The target was a cupin domain-containing protein from Bacillota.

Target sequence: MYGKGRAFTHCTLQPGCSIGFHLHENESETYYIYSGTGEFNDNGVISTVSAGDVTFTGAGEGHGLKNIGSEPLEFIALILYK

Starting minibinder sequence: QKAMEIIAFVNKKLGLIFADITIYGDSEEVTKIHIKYQKILMELQGMGLSAKEVKKIIEEKLADYKDYYELNVYEINN

In silico complex, binder last:
């Protein structure tokens, strides 16, 4: 169980900043949105995320996240190997 | 703050490097920074490096972007 985790980090995007769309090959990535408002790209499907929302992107999939608000967008990122 | 304490606890239990990054600047440069940051951090896991060493390596590899991020790496046990 414990050997599968590769990153558990805190991240902040200032207003207007983004993580562009990108693919995950042999890992999944989960975002837990802690505060702020973001635009989440889920394999090309756009949605709005805010505090309390969780996203999941599996191996072979892609995602992106943009801060569309005026406050810092804070989230926790968990990367697990497949 | 509570989120940081939880993340620190989990990283300690998993034996993972605890890092925190803030991203500034325009979207194209920001995209490269975060993606590169994560790949480097994952490569360094399990190598027995100190927080200071990890921070130095990441900042050296992201030197072209030095004005677009702020990186902290933590010693979890102390």
């Amino acid at each position: 169980m414990y050997g599968k985790g590769r990153a558990f980090t805190h991240c902040t995007l200032q207003p207007g900043c983004s993580i562009g769309f990108h693919l995950h090959e042999n890992e999944s990535e989960t975002y837990y949105i802690y505060s702020g408002t973001g635009e989440f790209n889920d394999n090309g499907v756009i949605s709005t995320v805010s505090a309390g929302d969780v996203t999941f992107t599996g191996a072979g999939e892609g995602h992106g996240l943009k801060n569309i608000g005026s406050e810092p967008l804070e989230f926790i990122a968990l990367i697990l190997y497949k | 703050q509570k989120a940081m304490e939880i993340i620190a606890f989990v990283n300690k239990k998993l034996g993972l490097i605890f890092a925190d990054i803030t991203i500034y600047g325009d979207s194209e440069e920001v995209t490269k920074i975060h993606i590169k940051y994560q790949k480097i951090l994952m490569e360094l896991q399990g190598m027995g490096l100190s927080a200071k060493e990890v921070k130095k390596i990441i900042e050296e590899k992201l030197a072209d972007y030095k004005d677009y991020y702020e990186l902290n790496v933590y010693e979890i046990n102390n």

The structures and the effect of every swap described here were computed predictions, and none was measured.

The first step paired p.Met4Ile with p.Tyr37Ile in the binder. Met4, in the first strand, lay against target His10, while Tyr37, in the helix, only grazed target Thr9. Predicted binding was essentially unchanged, so the starting design remained the parent sequence. Ile4 still met His10 and Ile37 made no lasting contact, suggesting that neither original side chain was essential.

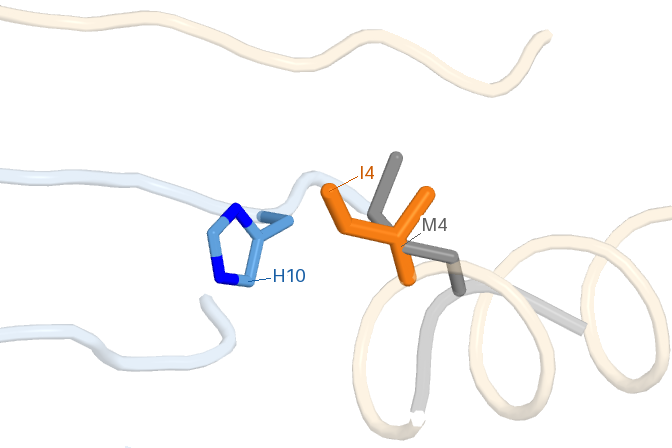
The p.Met4Ile swap beside target His10, with the old side chain in gray, the new one in orange and target residues in blue. These views use one predicted model apiece and draw its polar contacts as dashes; a bond that most other predictions lack is treated as absent in the text.

Next came p.Thr22Gln and p.Ile35His. Thr22, in the binder's second strand, rested on target Thr12 and Gln14, and helical Ile35 on target His22. The calculation disfavored the pair. Gln22 kept Thr12 and hydrogen-bonded to Gln14, but His35 had no stable partner. Losing the nonpolar contact with His22 may have outweighed the new bond, although the swaps were not separated.

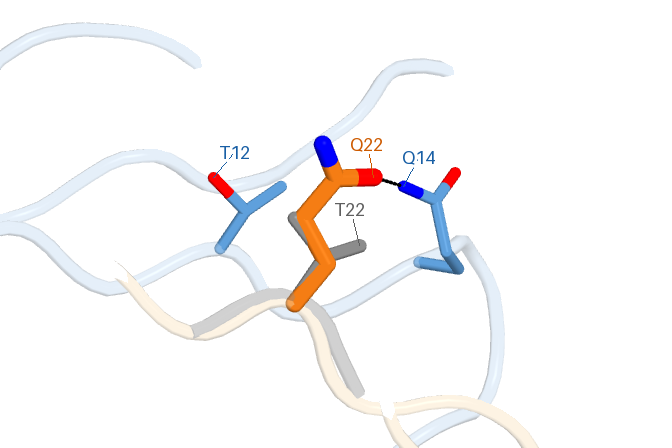
The p.Thr22Gln swap with target Thr12 and Gln14.

The third step combined p.Ile21Leu and p.Gln45Asn. Ile21, in the second strand, made backbone hydrogen bonds with target His10 and Thr12 and touched Cys11. Gln45, in a loop, hydrogen-bonded to the backbone of target Arg6. Predicted binding was weaker. These bonds all survived, but Leu21 no longer reached Cys11. A β-branched residue may have suited the strand better, though the shorter Asn45 could also have contributed.

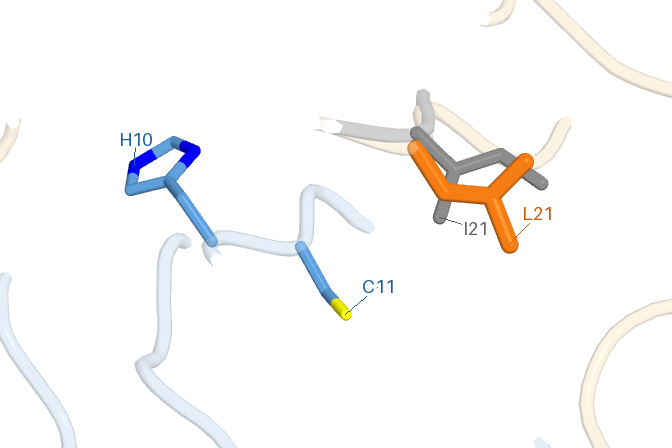
The p.Ile21Leu swap with target His10 and Cys11.

With p.Tyr37Arg and p.Gln45Asp, charges replaced the tyrosine that skimmed target Thr9 and the glutamine bonded to the backbone of target Arg6. Predicted binding fell sharply, and the binder could not be placed reliably. Aspartate lacks the amide hydrogen donor of glutamine and asparagine, which was one possible cause, but Arg37 could not be ruled out.

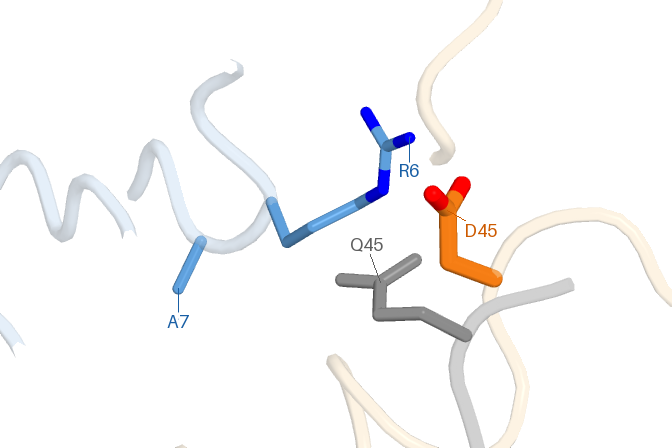
The p.Gln45Asp swap with target Arg6 and Ala7.

The swaps p.Gln1Glu and p.Ile6Met altered the binder's N-terminal region, where Gln1 brushed target Tyr34 and Ile6 brushed target Phe8. Predicted binding was reduced. Met6 settled against Phe8 and Glu1 had no consistent contact, changes that did not readily explain the decline.

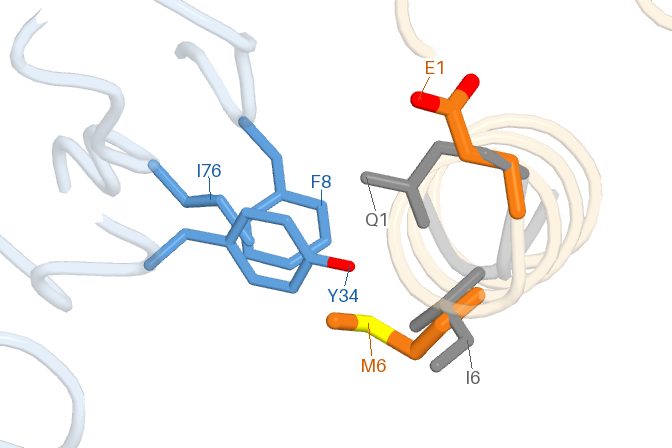
The p.Ile6Met and p.Gln1Glu swaps with target Phe8, Tyr34 and Ile76.

The following step joined p.Ile21Leu, at the strand position touching target Cys11, to p.Gln38Lys. Gln38, in the helix, hydrogen-bonded to target Glu29 and lay on Ile79. The calculation strongly disfavored the combination and gave no trustworthy binding mode. Since an earlier Leu21 variant had still docked, suspicion fell on Lys38. A salt bridge to Glu29 might have been expected, but burying a charge beside Ile79 may have been too costly.

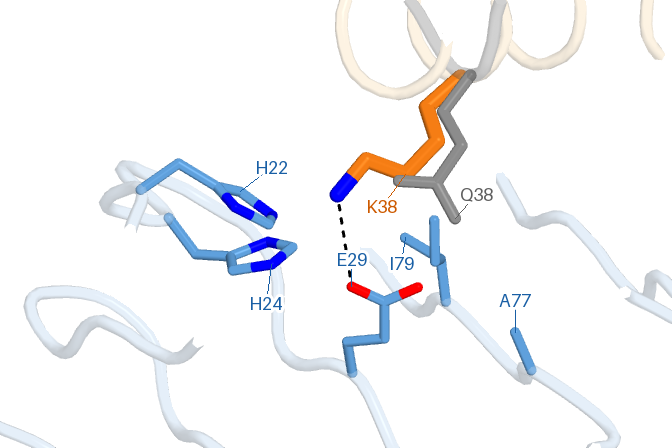
The p.Gln38Lys swap with target His22, Glu29 and Ile79.

Aromatic rings replaced leucines in p.Leu14Phe and p.Leu16His. Binder Leu14, in a loop, contacted target Tyr2, and Leu16, in the second strand, contacted target Arg6. Predicted binding was much weaker, with the binder's position left uncertain. The rigid rings may have fitted poorly, but there were no dependable contacts to show which one mattered.

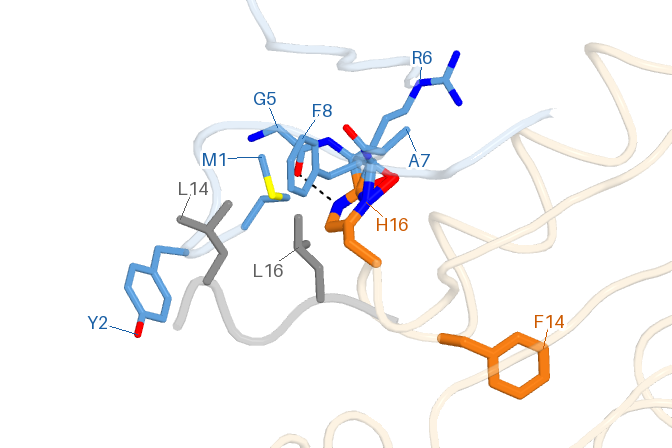
The p.Leu16His and p.Leu14Phe swaps with target Tyr2, Arg6 and Phe8.

On its own, p.Ile35Val shortened the helical side chain resting on target His22. This reduced predicted binding. Val35 still touched His22, but probably covered less of the ring, and valine is also less suited to helices. Together with the His35 variant, this pointed to a preference for a sizeable aliphatic residue.

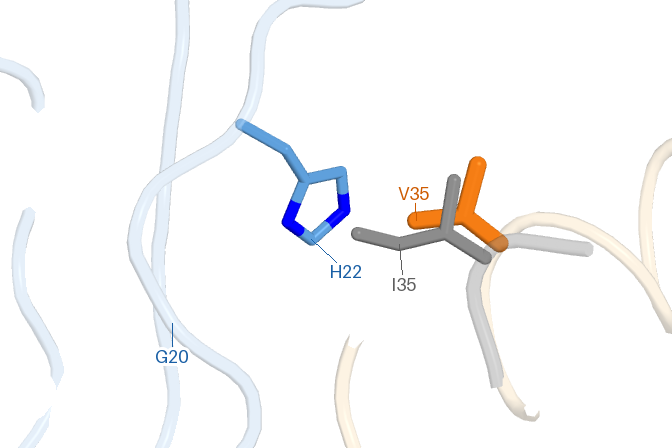
The p.Ile35Val swap with target Gly20 and His22.

The swap p.Val10Ile added a methylene to a first-strand residue that sat against target Phe8. It was heavily disfavored by the calculation, and no credible arrangement of the complex emerged. Crowding near Phe8 or within the binder was conceivable, but the size of the effect went unexplained.

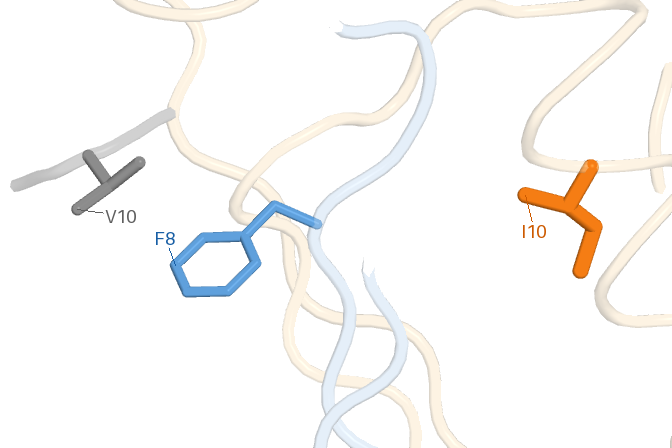
The p.Val10Ile swap near target Phe8, with the variant laid onto the earlier design's pose.

In the binder's helix, p.His34Tyr replaced a histidine that contacted target Ile19. Predicted binding improved, and this variant became the parent sequence. Tyr34 kept Ile19, reached target Cys11 and hydrogen-bonded to target Glu29. The longer side chain apparently suited a site that offered nonpolar surface for its ring and a carboxylate for its hydroxyl. Nearby, binder Gly25 gained a backbone bond with target Ser18, and binder Asp26 and Thr31 met target Cys17 and His22, respectively.

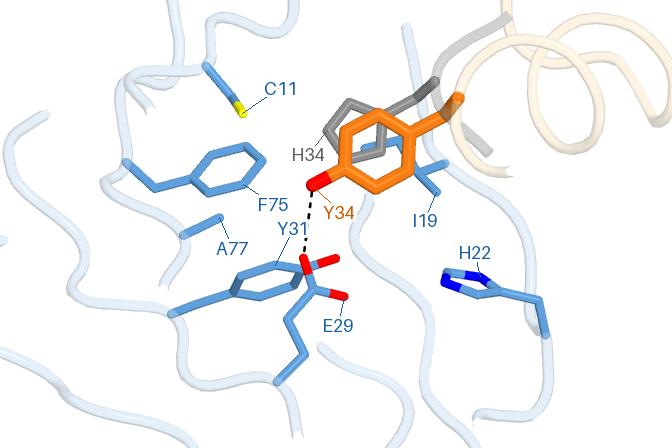
The p.His34Tyr swap with target Cys11, Ile19, His22 and Glu29.

The next step, p.Gln45Glu, changed the binder amide that lay along target Arg6 and bonded to its backbone. Predicted binding was greatly reduced. Glu45 still touched Arg6, but the hydrogen bond was gone. Glutamine had probably donated to a backbone carbonyl, which a carboxylate cannot do, and the nearby positive charge did not appear to compensate. This reading also fitted Asn45 keeping the bond and the poor result with Asp45.

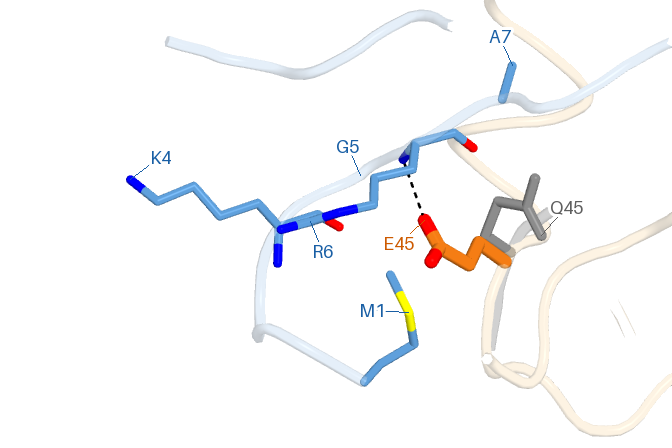
The p.Gln45Glu swap with target Gly5, Arg6 and Ala7.

The swaps p.Ile7Asn and p.Lys66Glu were then made together. Ile7, in the first strand, was nestled against target Phe8, His10 and Ile76, whereas Lys66, in a loop, had no regular target contact. Predicted binding was much stronger, and both swaps entered the parent sequence. Neither new residue held a contact, and binder Ala3, Met4 and Val10 also lost theirs. Meanwhile, binder Ala19 and Ile21 gained target Thr9, and binder Ile23 gained target Ile19. Releasing the first strand may have let the second sit better, but neither swap could be credited alone.

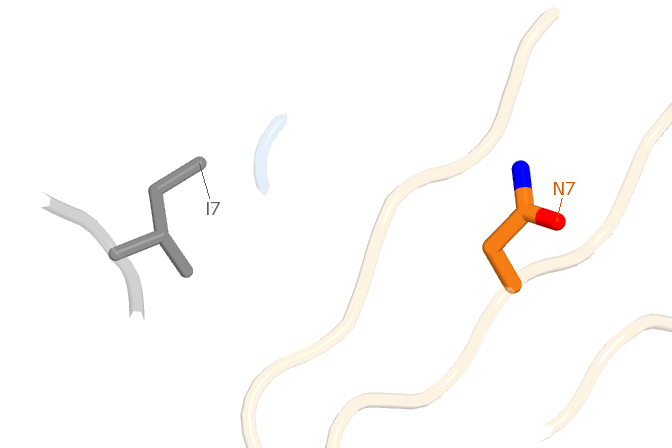
The p.Ile7Asn swap, with the old binder laid onto the new pose and no target residue close enough to draw.

With p.Ile21Glu, an acid replaced the binder side chain that now touched target Thr9 and Cys11, at a position backbone-bonded to target His10 and Thr12. Predicted binding became far weaker. Glu21 retained the backbone bonds but lost the side-chain contacts, and the binder's N-terminal region returned to the target. As with Leu21, strand pairing alone seemed insufficient, and a charge was probably ill suited to the spot beside Cys11.

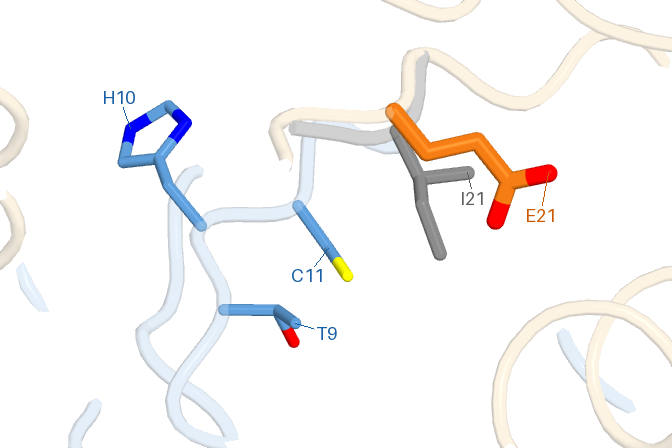
The p.Ile21Glu swap with target Thr9, His10 and Cys11.

The swap p.Phe18Ala removed a second-strand ring that made only glancing contact with target Phe8. Predicted binding stayed about level, and the parent sequence was kept. Ala18 had no persistent contact, yet the binder shifted. Its Ala3 and Met4 engaged target Gln14, Cys17 and Cys11, while its Ala19 and Asp20 lost their bonds to target His10. The similar outcome may therefore have reflected an alternative fit rather than an unimportant phenylalanine.

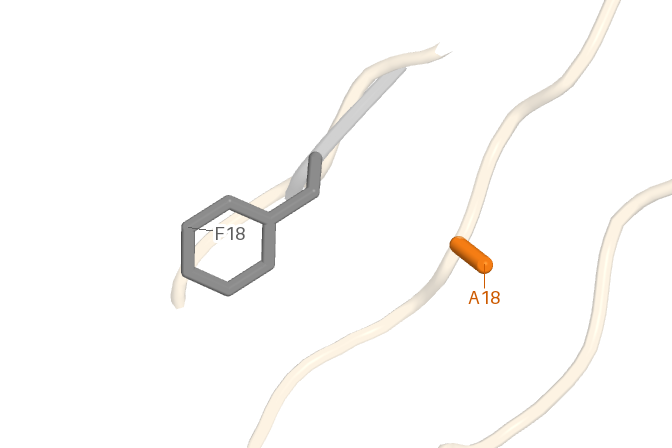
The p.Phe18Ala swap, with the old binder laid onto the new pose and no target residue close enough to draw.

Another step coupled p.Asp20Glu with p.Gln38Met. Asp20, in the second strand, hydrogen-bonded to target His10, and Gln38 by now bonded to target Thr9 while resting on Ile79. The pair was disfavored by the calculation. Glu20 only skimmed Thr9 and His10, and Met38 touched Thr9 and Ile79 without a hydrogen bond. Binder Ile21 also lost target Cys11. The missing polar contacts were a plausible cause, though the share of each swap was unknown.

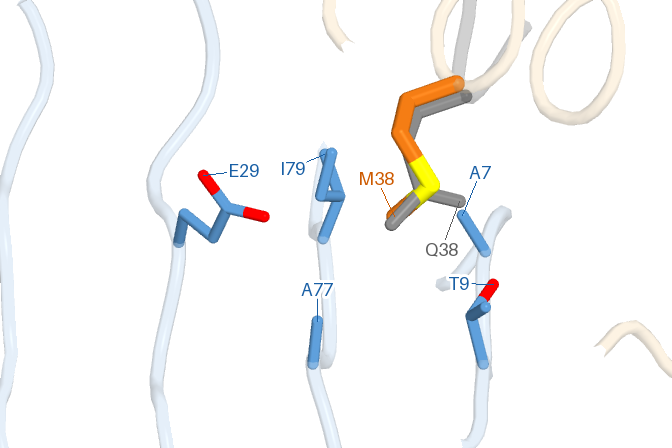
The p.Gln38Met swap with target Thr9, Glu29 and Ile79.

In the second strand, p.Ile23Val trimmed a residue that made backbone bonds with target Thr12 and Gln14 and lay against Leu13 and Ile19. There was little change in predicted binding, and the swap was not adopted. Val23 lost Ile19 but kept Leu13 and the backbone bonds, while binder Tyr34 gained target His22. A smaller β-branched residue seemed adequate here.

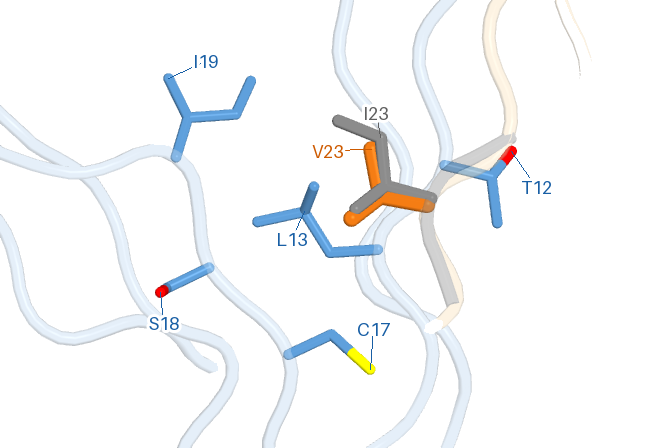
The p.Ile23Val swap with target Thr12, Leu13 and Ile19.

The swaps p.Ala19His and p.Gly25Tyr enlarged two small binder residues. Ala19, in the second strand, touched target Thr9 and made backbone bonds with Phe8 and His10, and Gly25, in the following loop, made one with target Ser18. Predicted binding dropped steeply, and no reliable complex was obtained. Either ring might have obstructed the close approach of the backbones, and the loop may have needed glycine's flexibility.

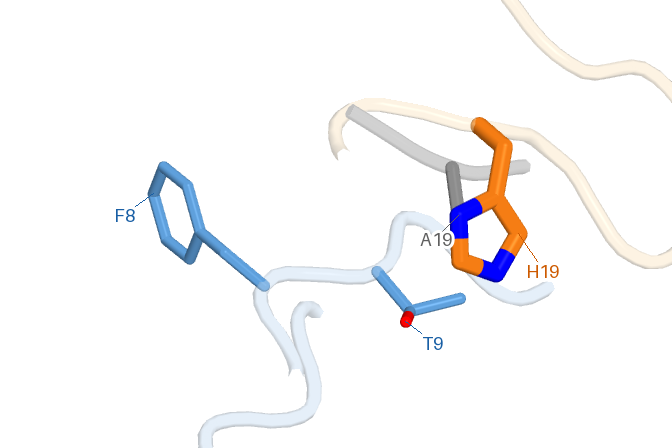
The p.Ala19His swap with target Phe8 and Thr9.

The combination of p.Met4Ile and p.Glu28Pro changed a first-strand residue and a helical one, neither in steady contact with the target. Predicted binding was roughly unchanged, and the parent sequence stood. Both new residues also stayed clear of the interface, which probably explained the tolerance. Binder Asp20 lost its hydrogen bond to target His10, hinting that this bond was dispensable.

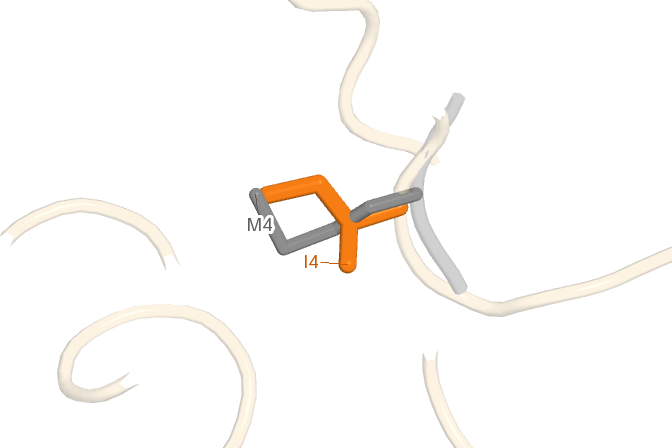
The p.Met4Ile swap, with no target residue close enough to draw.

The best design overall carried p.Ile7Asn, p.His34Tyr and p.Lys66Glu. Its interface was modelled with confidence, and its predicted binding was much stronger than that of the starting design.

Final sequence: QKAMEINAFVNKKLGLIFADITIYGDSEEVTKIYIKYQKILMELQGMGLSAKEVKKIIEEKLADYEDYYELNVYEINN

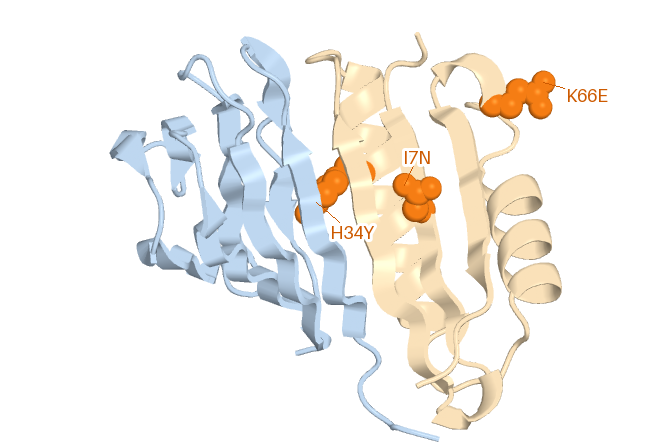
The whole final complex, with the target in pale blue, the binder in pale orange and side chains that differ from the start as orange spheres.

The predictions favored a binder that paired a strand with target residues Phe8 to Gln14, using the backbones of its residues 19, 21 and 23, and continued through Gly25 to target Ser18. Along that stretch they favored small residues at 19 and 25 (tested only together), isoleucine at 21 against target Thr9 and Cys11, and isoleucine or valine at 23 against target Leu13.

The binder's helix and the loop after it carried most of the remaining interface. The preferred residues were tyrosine at 34, spanning target Ile19 and Glu29, isoleucine at 35 on target His22, glutamine at 38 by target Thr9 and Ile79, and glutamine at 45 for the backbone of target Arg6. Binder Thr31, bonded to target Gly20, and Met42, lying on target Arg6, Ala7, Ile79 and Tyr81, were never varied. The best design needed no steady contact from its first strand.

The clearest things to avoid, according to the predictions, were glutamate at binder position 21 or 45, valine at 35 and, in the starting design, isoleucine at 10. Lysine or methionine at 38 and rings at 14, 16, 19 or 25 also appeared in disfavored designs, but only alongside other swaps.